A phenylalanine sits in a loop of our target, a PqqD family protein, just ahead of a strand whose backbone is open to pairing. Around it lies the site we will follow, faced by an antibody Fv.

Here is the target: MKIKKGFILKSVSDKFIVVPVGEEAVNFNGLMTLNKSGKLLFEALQQESTIESLTELVMEKYEIDQRTAKLDVESFVKKLKDKQIIE

And here is the starting antibody: VH: EVQLVQSGAEVKEPGSSVKVSCKASGGSFSESRFSWVRQAPGQGLEWMGVIIIILDITNYAQKFQGRVTITADESTTTVYMELSSLRSDDTALYYCARAATGYDFDFLIFLALDPWGQGTLVTVSS VL: AIRMTQSPSSLSASVGDRVTITCRASQSIGSNLNWYQQKPGKAPKVLIYGASSLQSGVPSRFSGSGSGTDFTLTISRLQPEDFATYYCQQLSFSVISFGGGTKVEIK

Backbone model:
């Protein structure tokens, strides 16, 4: 799974915002605000990724257990899938 | 409830500029998307441009590119539209309008234009 | 930019008539289309958002349909207060286009 070409991340002040561009800007009339963990996952998803690889990344960065990290990753990925932001 | 109040009518000479203000009250100014739309006498609605406050992004209709500037002042919750090199066919009623917003967890969604300002008549003398 | 072609540009109708106004987009816009009513001397008022969702407070005789490139606004039983100009509007994240408008006049 990987972020679609038409979605970019913009840093504004202390916020991280997913913005539709190009063709996706025609179909997606909104923006998504991310926290630091969401930014980390979004950046990783610029490359082909798995739930397992994303879970490891979160565990390394935030020193949390695998169960918690996996649930957070699965929740985040589900949000992106529901909005058709990942392919 | 969001309200938009625009500056008063103006009469301008050809070749000059006009700057119209749009004061917003209510709602979240930073999460706002404002558009400027004009309507010449007896004519339809013509979109001029947009500002997305939180992103500090403007985009202008091609017809107005190079002549229009949209800015915002967060401290006064006011949006401005400046149109330069005025000519007689710029005589119109100028509206500001804010996209209604919806929220879905982390998502901010921009909907139809609601509300609209009362409009500002700009007359360019011939 | 996405061009919106609205038709007819004007029509004459009687109270009680069924009125249909169409709007065509130059490319697919999904359901990202809004309809506005404008009366003389007033700012536009939203009727329909998202192609078919009725705005709160708008009478149920107004309905919207379509997706992709072809959209329709229908007034099932025209009332005296419905004589106005109607606009479709394409909505994308950073670009807006209006149709040319349809003036609905009393016959």
């Amino acid at each position: 799974m990987k972020i679609k070409k038409g979605f970019i991340l913009k840093s504004v002040s202390d916020k991280f915002i997913v913005v539709p561009v190009g063709e996706e800007a025609v179909n997606f009339n909104g923006l998504m605000t991310l926290n630091k963990s969401g930014k980390l996952l979004f950046e990783a998803l610029q490359q082909e990724s798995t739930i397992e690889s994303l879970t490891e990344l979160v565990m390394e960065k935030y020193e949390i257990d695998q169960r918690t990290a996996k649930l957070d990753v699965e929740s985040f990925v589900k949000k992106l899938k529901d909005k058709q932001i990942i392919e | 409830e969001v309200q938009l109040v625009q500056s008063g009518a103006e009469v301008k000479e050809p070749g000059s500029s006009v700057k119209v203000s749009c004061k917003a009250s209510g709602g979240s100014f930073s999460e706002s998307r404002f558009s400027w739309v004009r309507q010449a006498p007896g004519q339809g609605l013509e979109w001029m441009g947009v500002i997305i406050i939180i992103l500090d992004i403007t985009n202008y209709a091609q017809k107005f590119q190079g002549r229009v500037t949209i800015t915002a002042d967060e401290s006064t919750t006011t949006v401005y539209m400046e149109l330069s090199s005025l000519r007689s066919d710029d005589t119109a009623l100028y509206y500001c309008a804010r996209a209604a917003t919806g929220y879905d967890f982390d998502f901010l969604i921009f909907l139809a234009l609601d509300p609209w300002g009362q409009g500002t008549l700009v007359t360019v003398s011939s | 930019a996405i061009r919106m072609t609205q038709s007819p540009s004007s029509l004459s109708a009687s109270v009680g008539d069924r009125v249909t106004i169409t709007c065509r987009a130059s490319q697919s816009i999904g359901s990202n289309l809004n309809w506005y009513q404008q009366k003389p001397g007033k700012a536009p008022k939203v009727l329909i958002y998202g192609a078919s969702s009725l705005q709160s407070g708008v009478p149920s005789r107004f309905s919207g349909s379509g997706s992709g490139t072809d959209f329709t606004l229908t007034i099932s039983r025209l009332q005296p207060e419905d004589f106005a100009t109607y606009y479709c509007q394409q909505l994308s994240f950073s670009v807006i286009s209006f149709g040319g408008g349809t003036k609905v006049e009393i016959k």

Every structure and outcome you will meet was predicted by computer, with binding judged from a modelled interface and never measured. I will mark antibody residues HC or LC, for heavy or light chain, numbered sequentially along each; unmarked residues are the target's.

At the start, the third HC loop ran along that strand, with HC Asp106, HC Leu108 and HC Phe110 bonded backbone to backbone with Thr33, Leu31 and Asn29. HC Phe107 lay against our phenylalanine, Phe28. The second HC loop covered Ile17, and the third LC loop reached Val19, Pro20 and Ala25. Each round made replacements in the best design so far, which I will call the reference.

## Round 1

We began with HC D104T/D106E and LC I29L, and predicted affinity decreased sharply. The two aspartates had formed salt bridges with Lys83 and Lys79, while LC Ile29 only grazed Val26. The variant could not be placed reliably on the target. Disturbing those charge pairs is a plausible cause, though no replacement was tested alone.

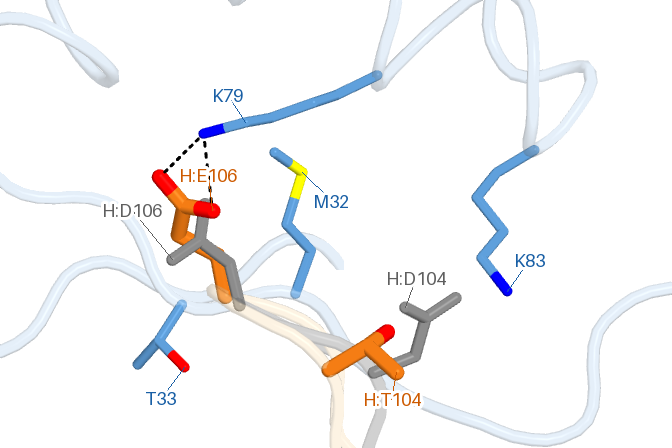
HC D104T/D106E beside Met32, Thr33, Lys79 and Lys83, with old side chains gray, new ones orange and target residues blue. Each close-up shows one of several predicted models, with close polar atoms joined by dashes; the description keeps to bonds found in a majority of the models.

## Round 2

HC D106L/F107S with LC L91I was predicted to diminish binding greatly. No dependable arrangement emerged. HC Phe107 had nestled among Phe28, Met32, Lys83 and Ile85, a largely greasy patch that serine is probably too small to cover. Leucine also could not replace the neighbouring aspartate's charge, and LC Leu91, which had rested on Asn29, changed shape too.

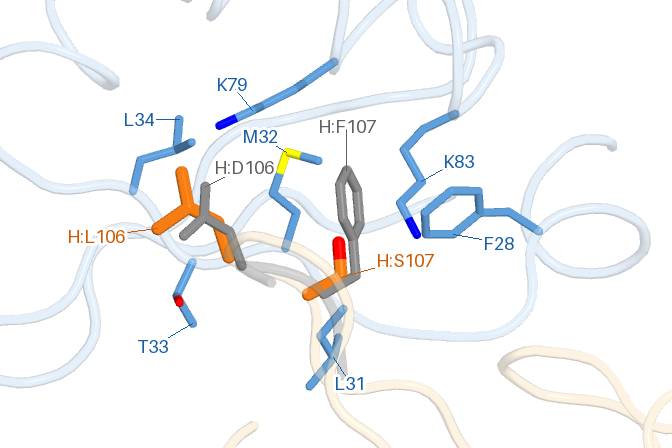
HC D106L/F107S near Phe28, Met32, Thr33 and Lys79.

## Round 3

With HC D106Y/F107Q, computed binding went far down. Again the complex was too uncertain to read. Glutamine is longer than serine but still polar, and an aromatic ring one position earlier apparently did not make up for the lost phenylalanine and salt bridge.

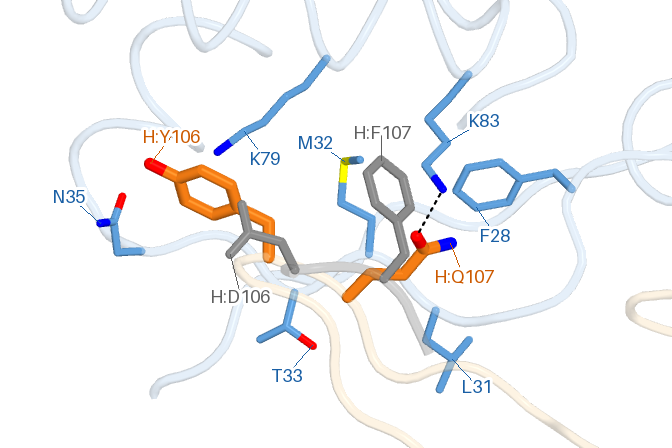
HC D106Y/F107Q with Phe28, Met32, Thr33 and Lys83.

## Round 4

Next came HC F110Y and LC G30K/S92N, which left predicted affinity about the same. HC Tyr110 kept the backbone bond to Asn29 but stopped leaning on Leu31. Meanwhile LC Lys30 reached Asn27, and LC Asn92 touched Ala25 as well as Val26. Gains and losses may have cancelled, and the starting design remained the reference.

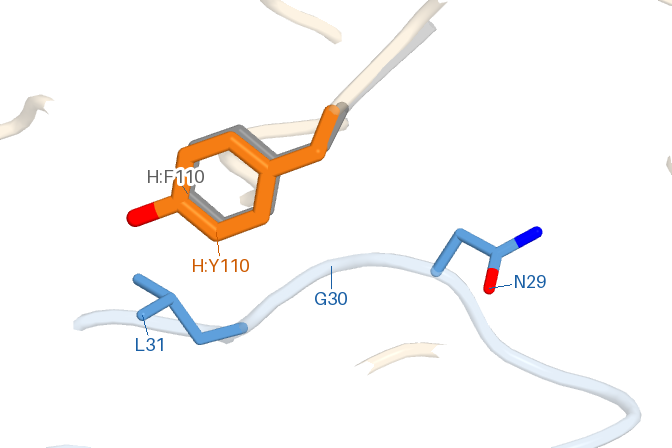
HC F110Y next to Asn29, Gly30 and Leu31.

## Round 5

HC I57Q with LC S92G was predicted to boost binding. In the second HC loop, isoleucine had hardly reached Lys10; glutamine hydrogen-bonded to it, although the backbone bond from HC Leu55 to that lysine disappeared. An amide oxygen suits a lysine's charged tip, which may explain the gain. LC Gly92 made less contact with Val26 than serine had, so its contribution is unclear. Both replacements were carried forward.

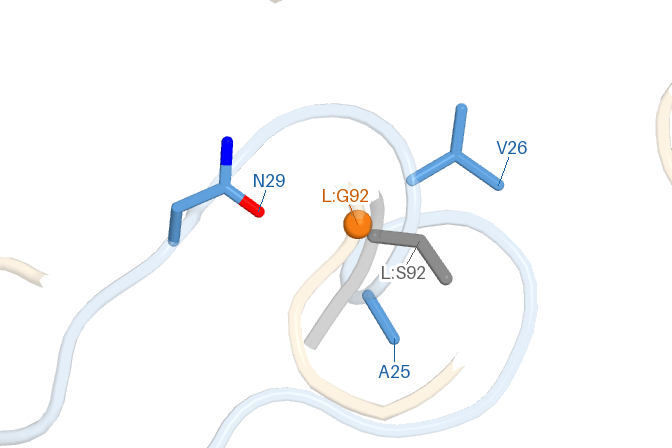
LC S92G facing Ala25, Val26 and Asn29.

## Round 6

On adding HC D106N and LC V95T/I96G, computed binding went up. HC Asn106 gave up the salt bridge to Lys79 but added hydrogen bonds with Thr33, including one from its side chain to the target's backbone. Unlike charged aspartate, asparagine can donate as well as accept, which may suit a strand edge.

Further along, HC Ile109 settled on Phe28, and HC Phe110 on Asn29 and Gly30, while the LC lost some contact with Asn29. Neither replaced LC residue touched the target steadily, but indirect effects are possible. All three replacements entered the reference.

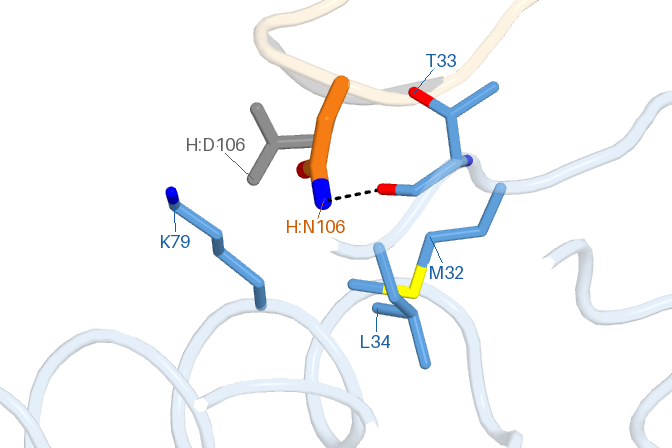
HC D106N alongside Met32, Thr33, Leu34 and Lys79.

## Round 7

HC L108K with LC L91I was expected to reduce affinity. Lysine preserved the backbone pairing with Leu31 but lost the side-chain contact, suggesting that this spot prefers a nonpolar partner. LC Ile91 also lacked the backbone hydrogen bond that leucine had been making to Asn29. A new salt bridge from HC Glu31 to Lys15 apparently did not compensate.

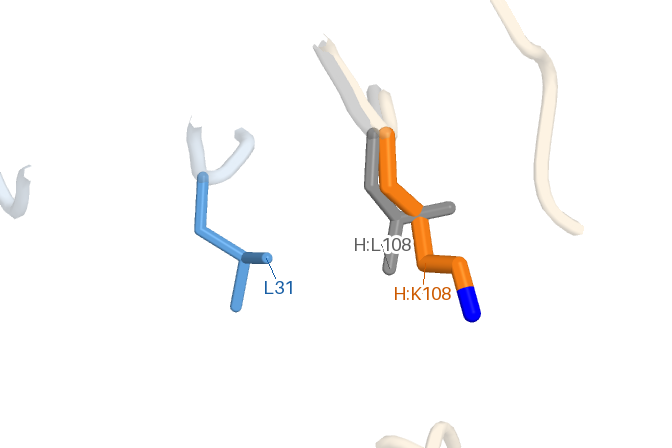
HC L108K opposite Leu31.

## Round 8

Predicted affinity decreased steeply with HC I54V/N106D and LC F93A. LC Phe93 had spread across Val19, Pro20, Ala25 and Gly30; alanine held only Ala25. Stripping that broad nonpolar cover looks costly. But the round also reversed the asparagine replacement, and HC Val54 kept Ile17 while losing Lys15, so the blame may be shared.

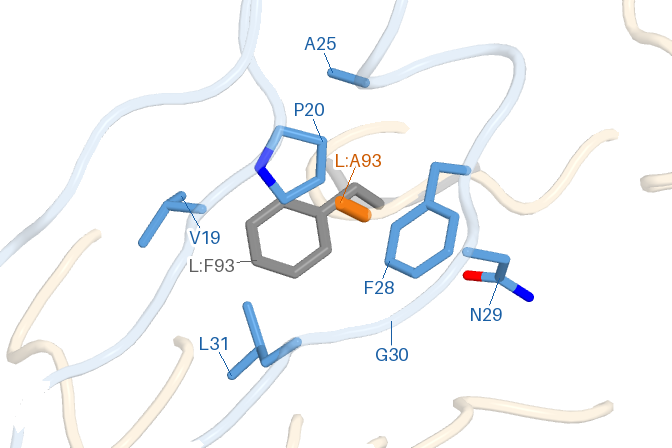
LC F93A among Val19, Pro20, Ala25 and Gly30.

## Round 9

HC Q57D and LC G92F together sent computed binding far down. The antibody was modelled in a different position, with HC Asp57 paired with Arg67 but near the like-charged Glu74, and LC Phe92 against Tyr62 and Ile64. You might have expected aspartate to pair with Lys10, as glutamine had. Perhaps a bulky ring in place of glycine no longer fitted near Ala25, but the contacts cannot settle that.

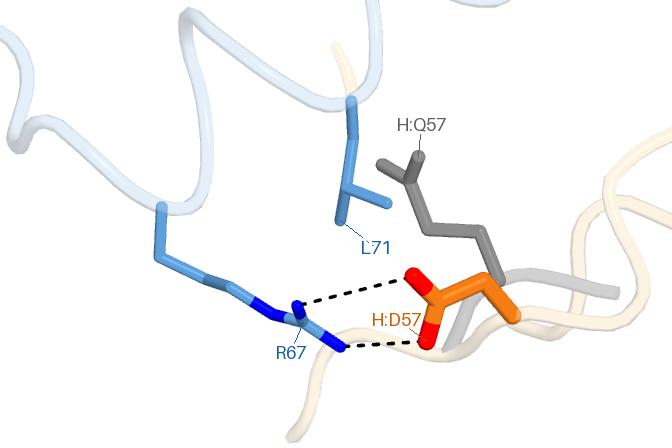
HC Q57D near Arg67 and Leu71, with the old binder laid onto the new pose.

## Round 10

LC I29Y/G30N was predicted to diminish binding. In the first LC loop, isoleucine had sat snugly against Val26, whereas tyrosine only brushed it. New hydrogen bonds formed from LC Asn30 to Asn27 and from LC Gln90 to Val26, but LC Asn32 lost its own to Val26. A compact aliphatic side chain may simply fit that valine better.

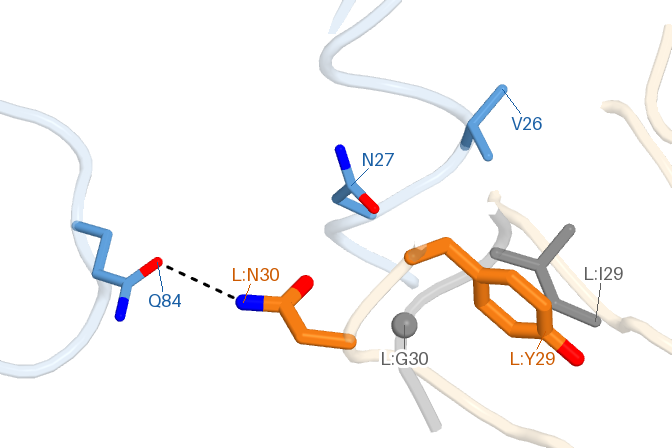
LC I29Y/G30N beside Val26, Asn27 and Gln84.

## Round 11

For HC I54V/F110L, the expected reduction in affinity was large. The variant found no trustworthy placement, so we have only the old contacts to go on. HC Phe110 had covered Asn29, Gly30 and Leu31, and HC Ile54 had met Lys15 and Ile17. Trimming both may have removed too much surface at once.

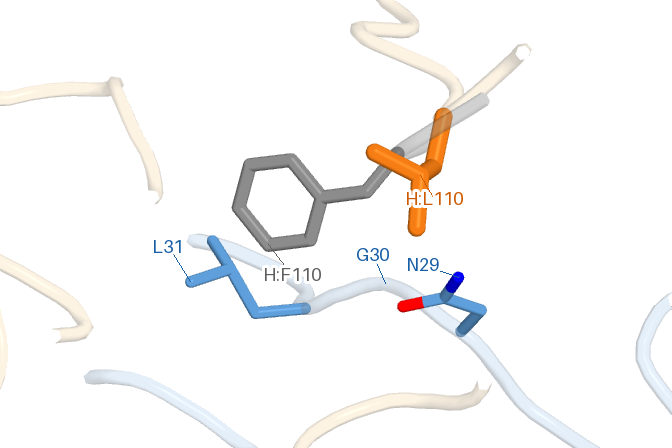
HC F110L near Asn29, Gly30 and Leu31, with the variant laid onto the earlier design's pose.

## Round 12

With HC F107S and LC S28I, computed binding went down heavily. Serine made only glancing contacts where phenylalanine had engaged Phe28, Met32, Lys79, Lys83 and Ile85, and HC Asn106 slipped off Met32. The LC position skimmed Val26 before and after, so the missing ring is the likelier cause, in keeping with rounds 2 and 3.

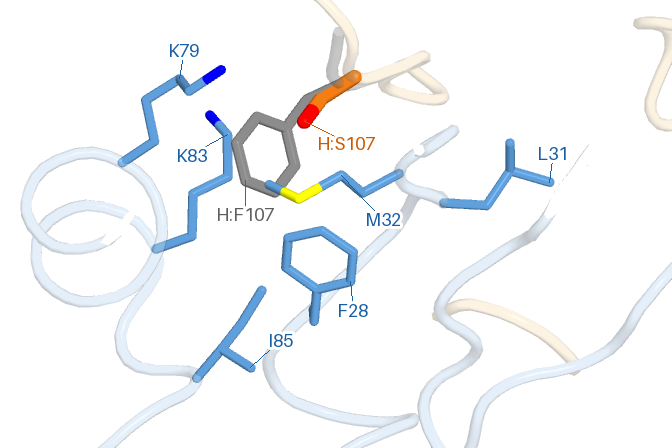
HC F107S amid Phe28, Met32, Lys79, Lys83 and Ile85.

## Round 13

HC R33V/L108F decreased predicted affinity. Phenylalanine kept both kinds of contact with Leu31, and HC Arg33 had been only marginally in touch with Asn29, so the local contacts explain little. Elsewhere, the LC gained contact with Asn27, while HC Ile109 left Phe28 and HC Phe110 lost a hydrogen bond to Asn29, hinting that the loop had shifted.

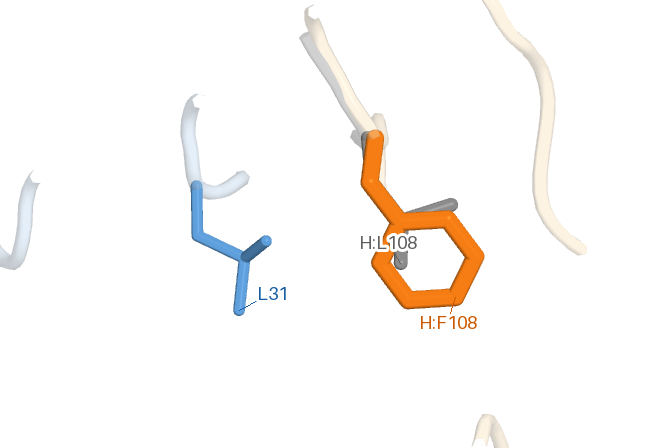
HC L108F against Leu31.

## Round 14

HC L108S/F110A was expected to reduce affinity severely. Both small side chains lost their hold on Leu31, although HC Ser108 kept its backbone pairing. New hydrogen bonds to Asn29 from HC Arg33 and LC Asn32 did not rescue the design. I infer that this strand needs side-chain cover as well as hydrogen bonds.

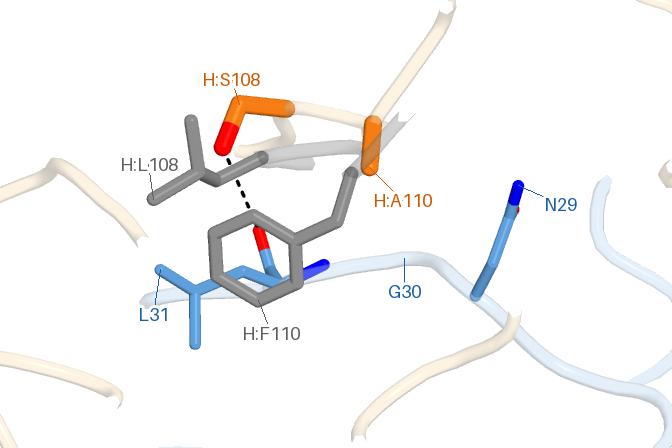
HC L108S/F110A along Asn29, Gly30 and Leu31.

## Round 15

Computed binding went down with HC F105V/I109V. HC Phe105 had lain against Lys79 and HC Ile109 against Phe28, and neither valine maintained that close contact. Valine is still hydrophobic, so the trouble was probably reach, at one position or both.

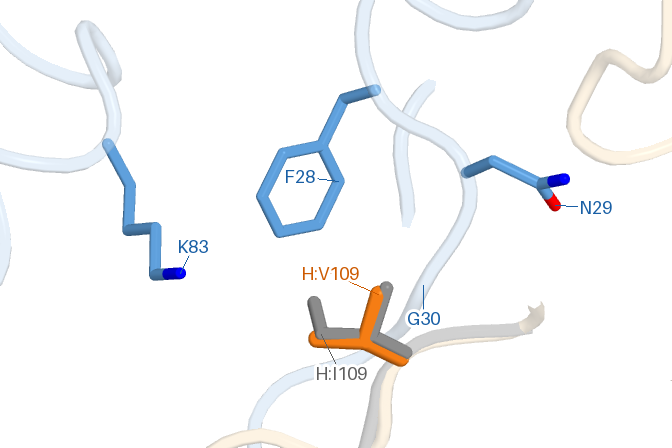
HC I109V near Phe28, Asn29, Gly30 and Lys83.

## Round 16

HC Q57W/F110T was predicted to diminish binding by a wide margin. Tryptophan traded the Lys10 hydrogen bond for contact with Ile8, Val19 and Val21, and HC Leu55 came away from Ile17. Threonine bonded well to Asn29 but no longer covered Gly30 or Leu31. The added contacts seem to have been worth less than those lost.

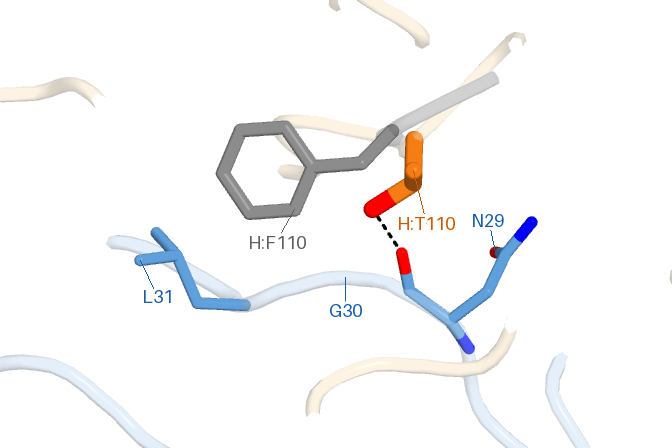
HC F110T beside Asn29, Gly30 and Leu31.

## Round 17

With HC F34I/I109L, predicted affinity increased. HC Leu109 rested on Phe28 just as isoleucine had, and HC position 34, in the first loop, had no lasting target contact either way. The contacts therefore do not explain the gain; a better fit from leucine's branching, or a change within the antibody, is conceivable. Both replacements were kept.

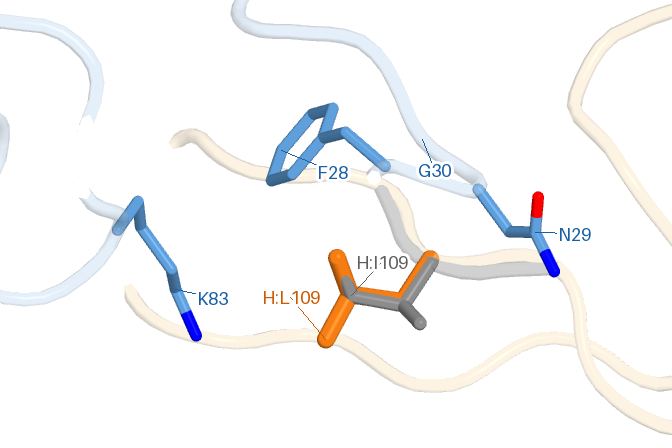
HC I109L with Phe28, Asn29, Gly30 and Lys83.

## What the predictions favor

That round gave us the best design, expected to enhance affinity greatly over the start. It carried HC F34I/I57Q/D106N/I109L and LC S92G/V95T/I96G.

Here is its sequence: VH: EVQLVQSGAEVKEPGSSVKVSCKASGGSFSESRISWVRQAPGQGLEWMGVIIIILDQTNYAQKFQGRVTITADESTTTVYMELSSLRSDDTALYYCARAATGYDFNFLLFLALDPWGQGTLVTVSS VL: AIRMTQSPSSLSASVGDRVTITCRASQSIGSNLNWYQQKPGKAPKVLIYGASSLQSGVPSRFSGSGSGTDFTLTISRLQPEDFATYYCQQLGFSTGSFGGGTKVEIK

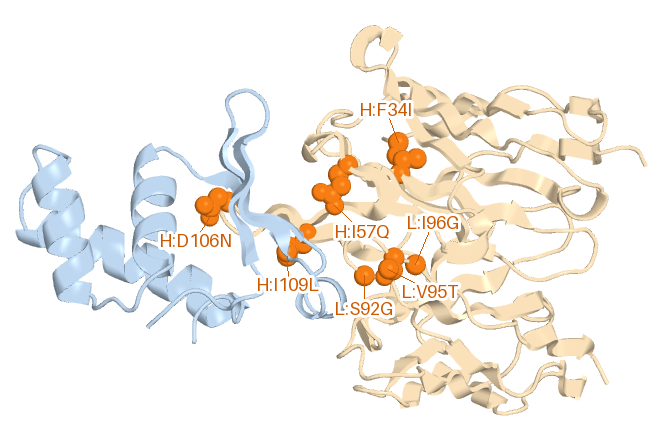
The whole final complex, target pale blue and antibody pale orange, with side chains that differ from the start as orange spheres.

So what does this target want? Remembering that replacements always came in groups, I would say the predictions favor a loop that pairs with the backbone from Asn29 to Thr33 and covers it with substantial nonpolar side chains. That means HC Phe107 between Phe28 and Met32, HC Leu108 on Leu31, HC Leu109 on Phe28, and an aromatic ring at HC position 110.

Around that core, they favor LC Phe93 over Val19 and Pro20, HC Phe105 on Lys79, and aliphatic residues against Ile17 and Val26. The preferred polar partners were amides, HC Gln57 for Lys10 and HC Asn106 for Thr33, with HC Asp104 retained opposite Lys83.

The predictions argue against shrinking the nonpolar anchors, swapping them for polar or charged residues, or, more tentatively, putting bulky rings at HC position 57 and LC positions 29 and 92. Above all, they favor adding hydrogen bonds while keeping the core's nonpolar cover intact.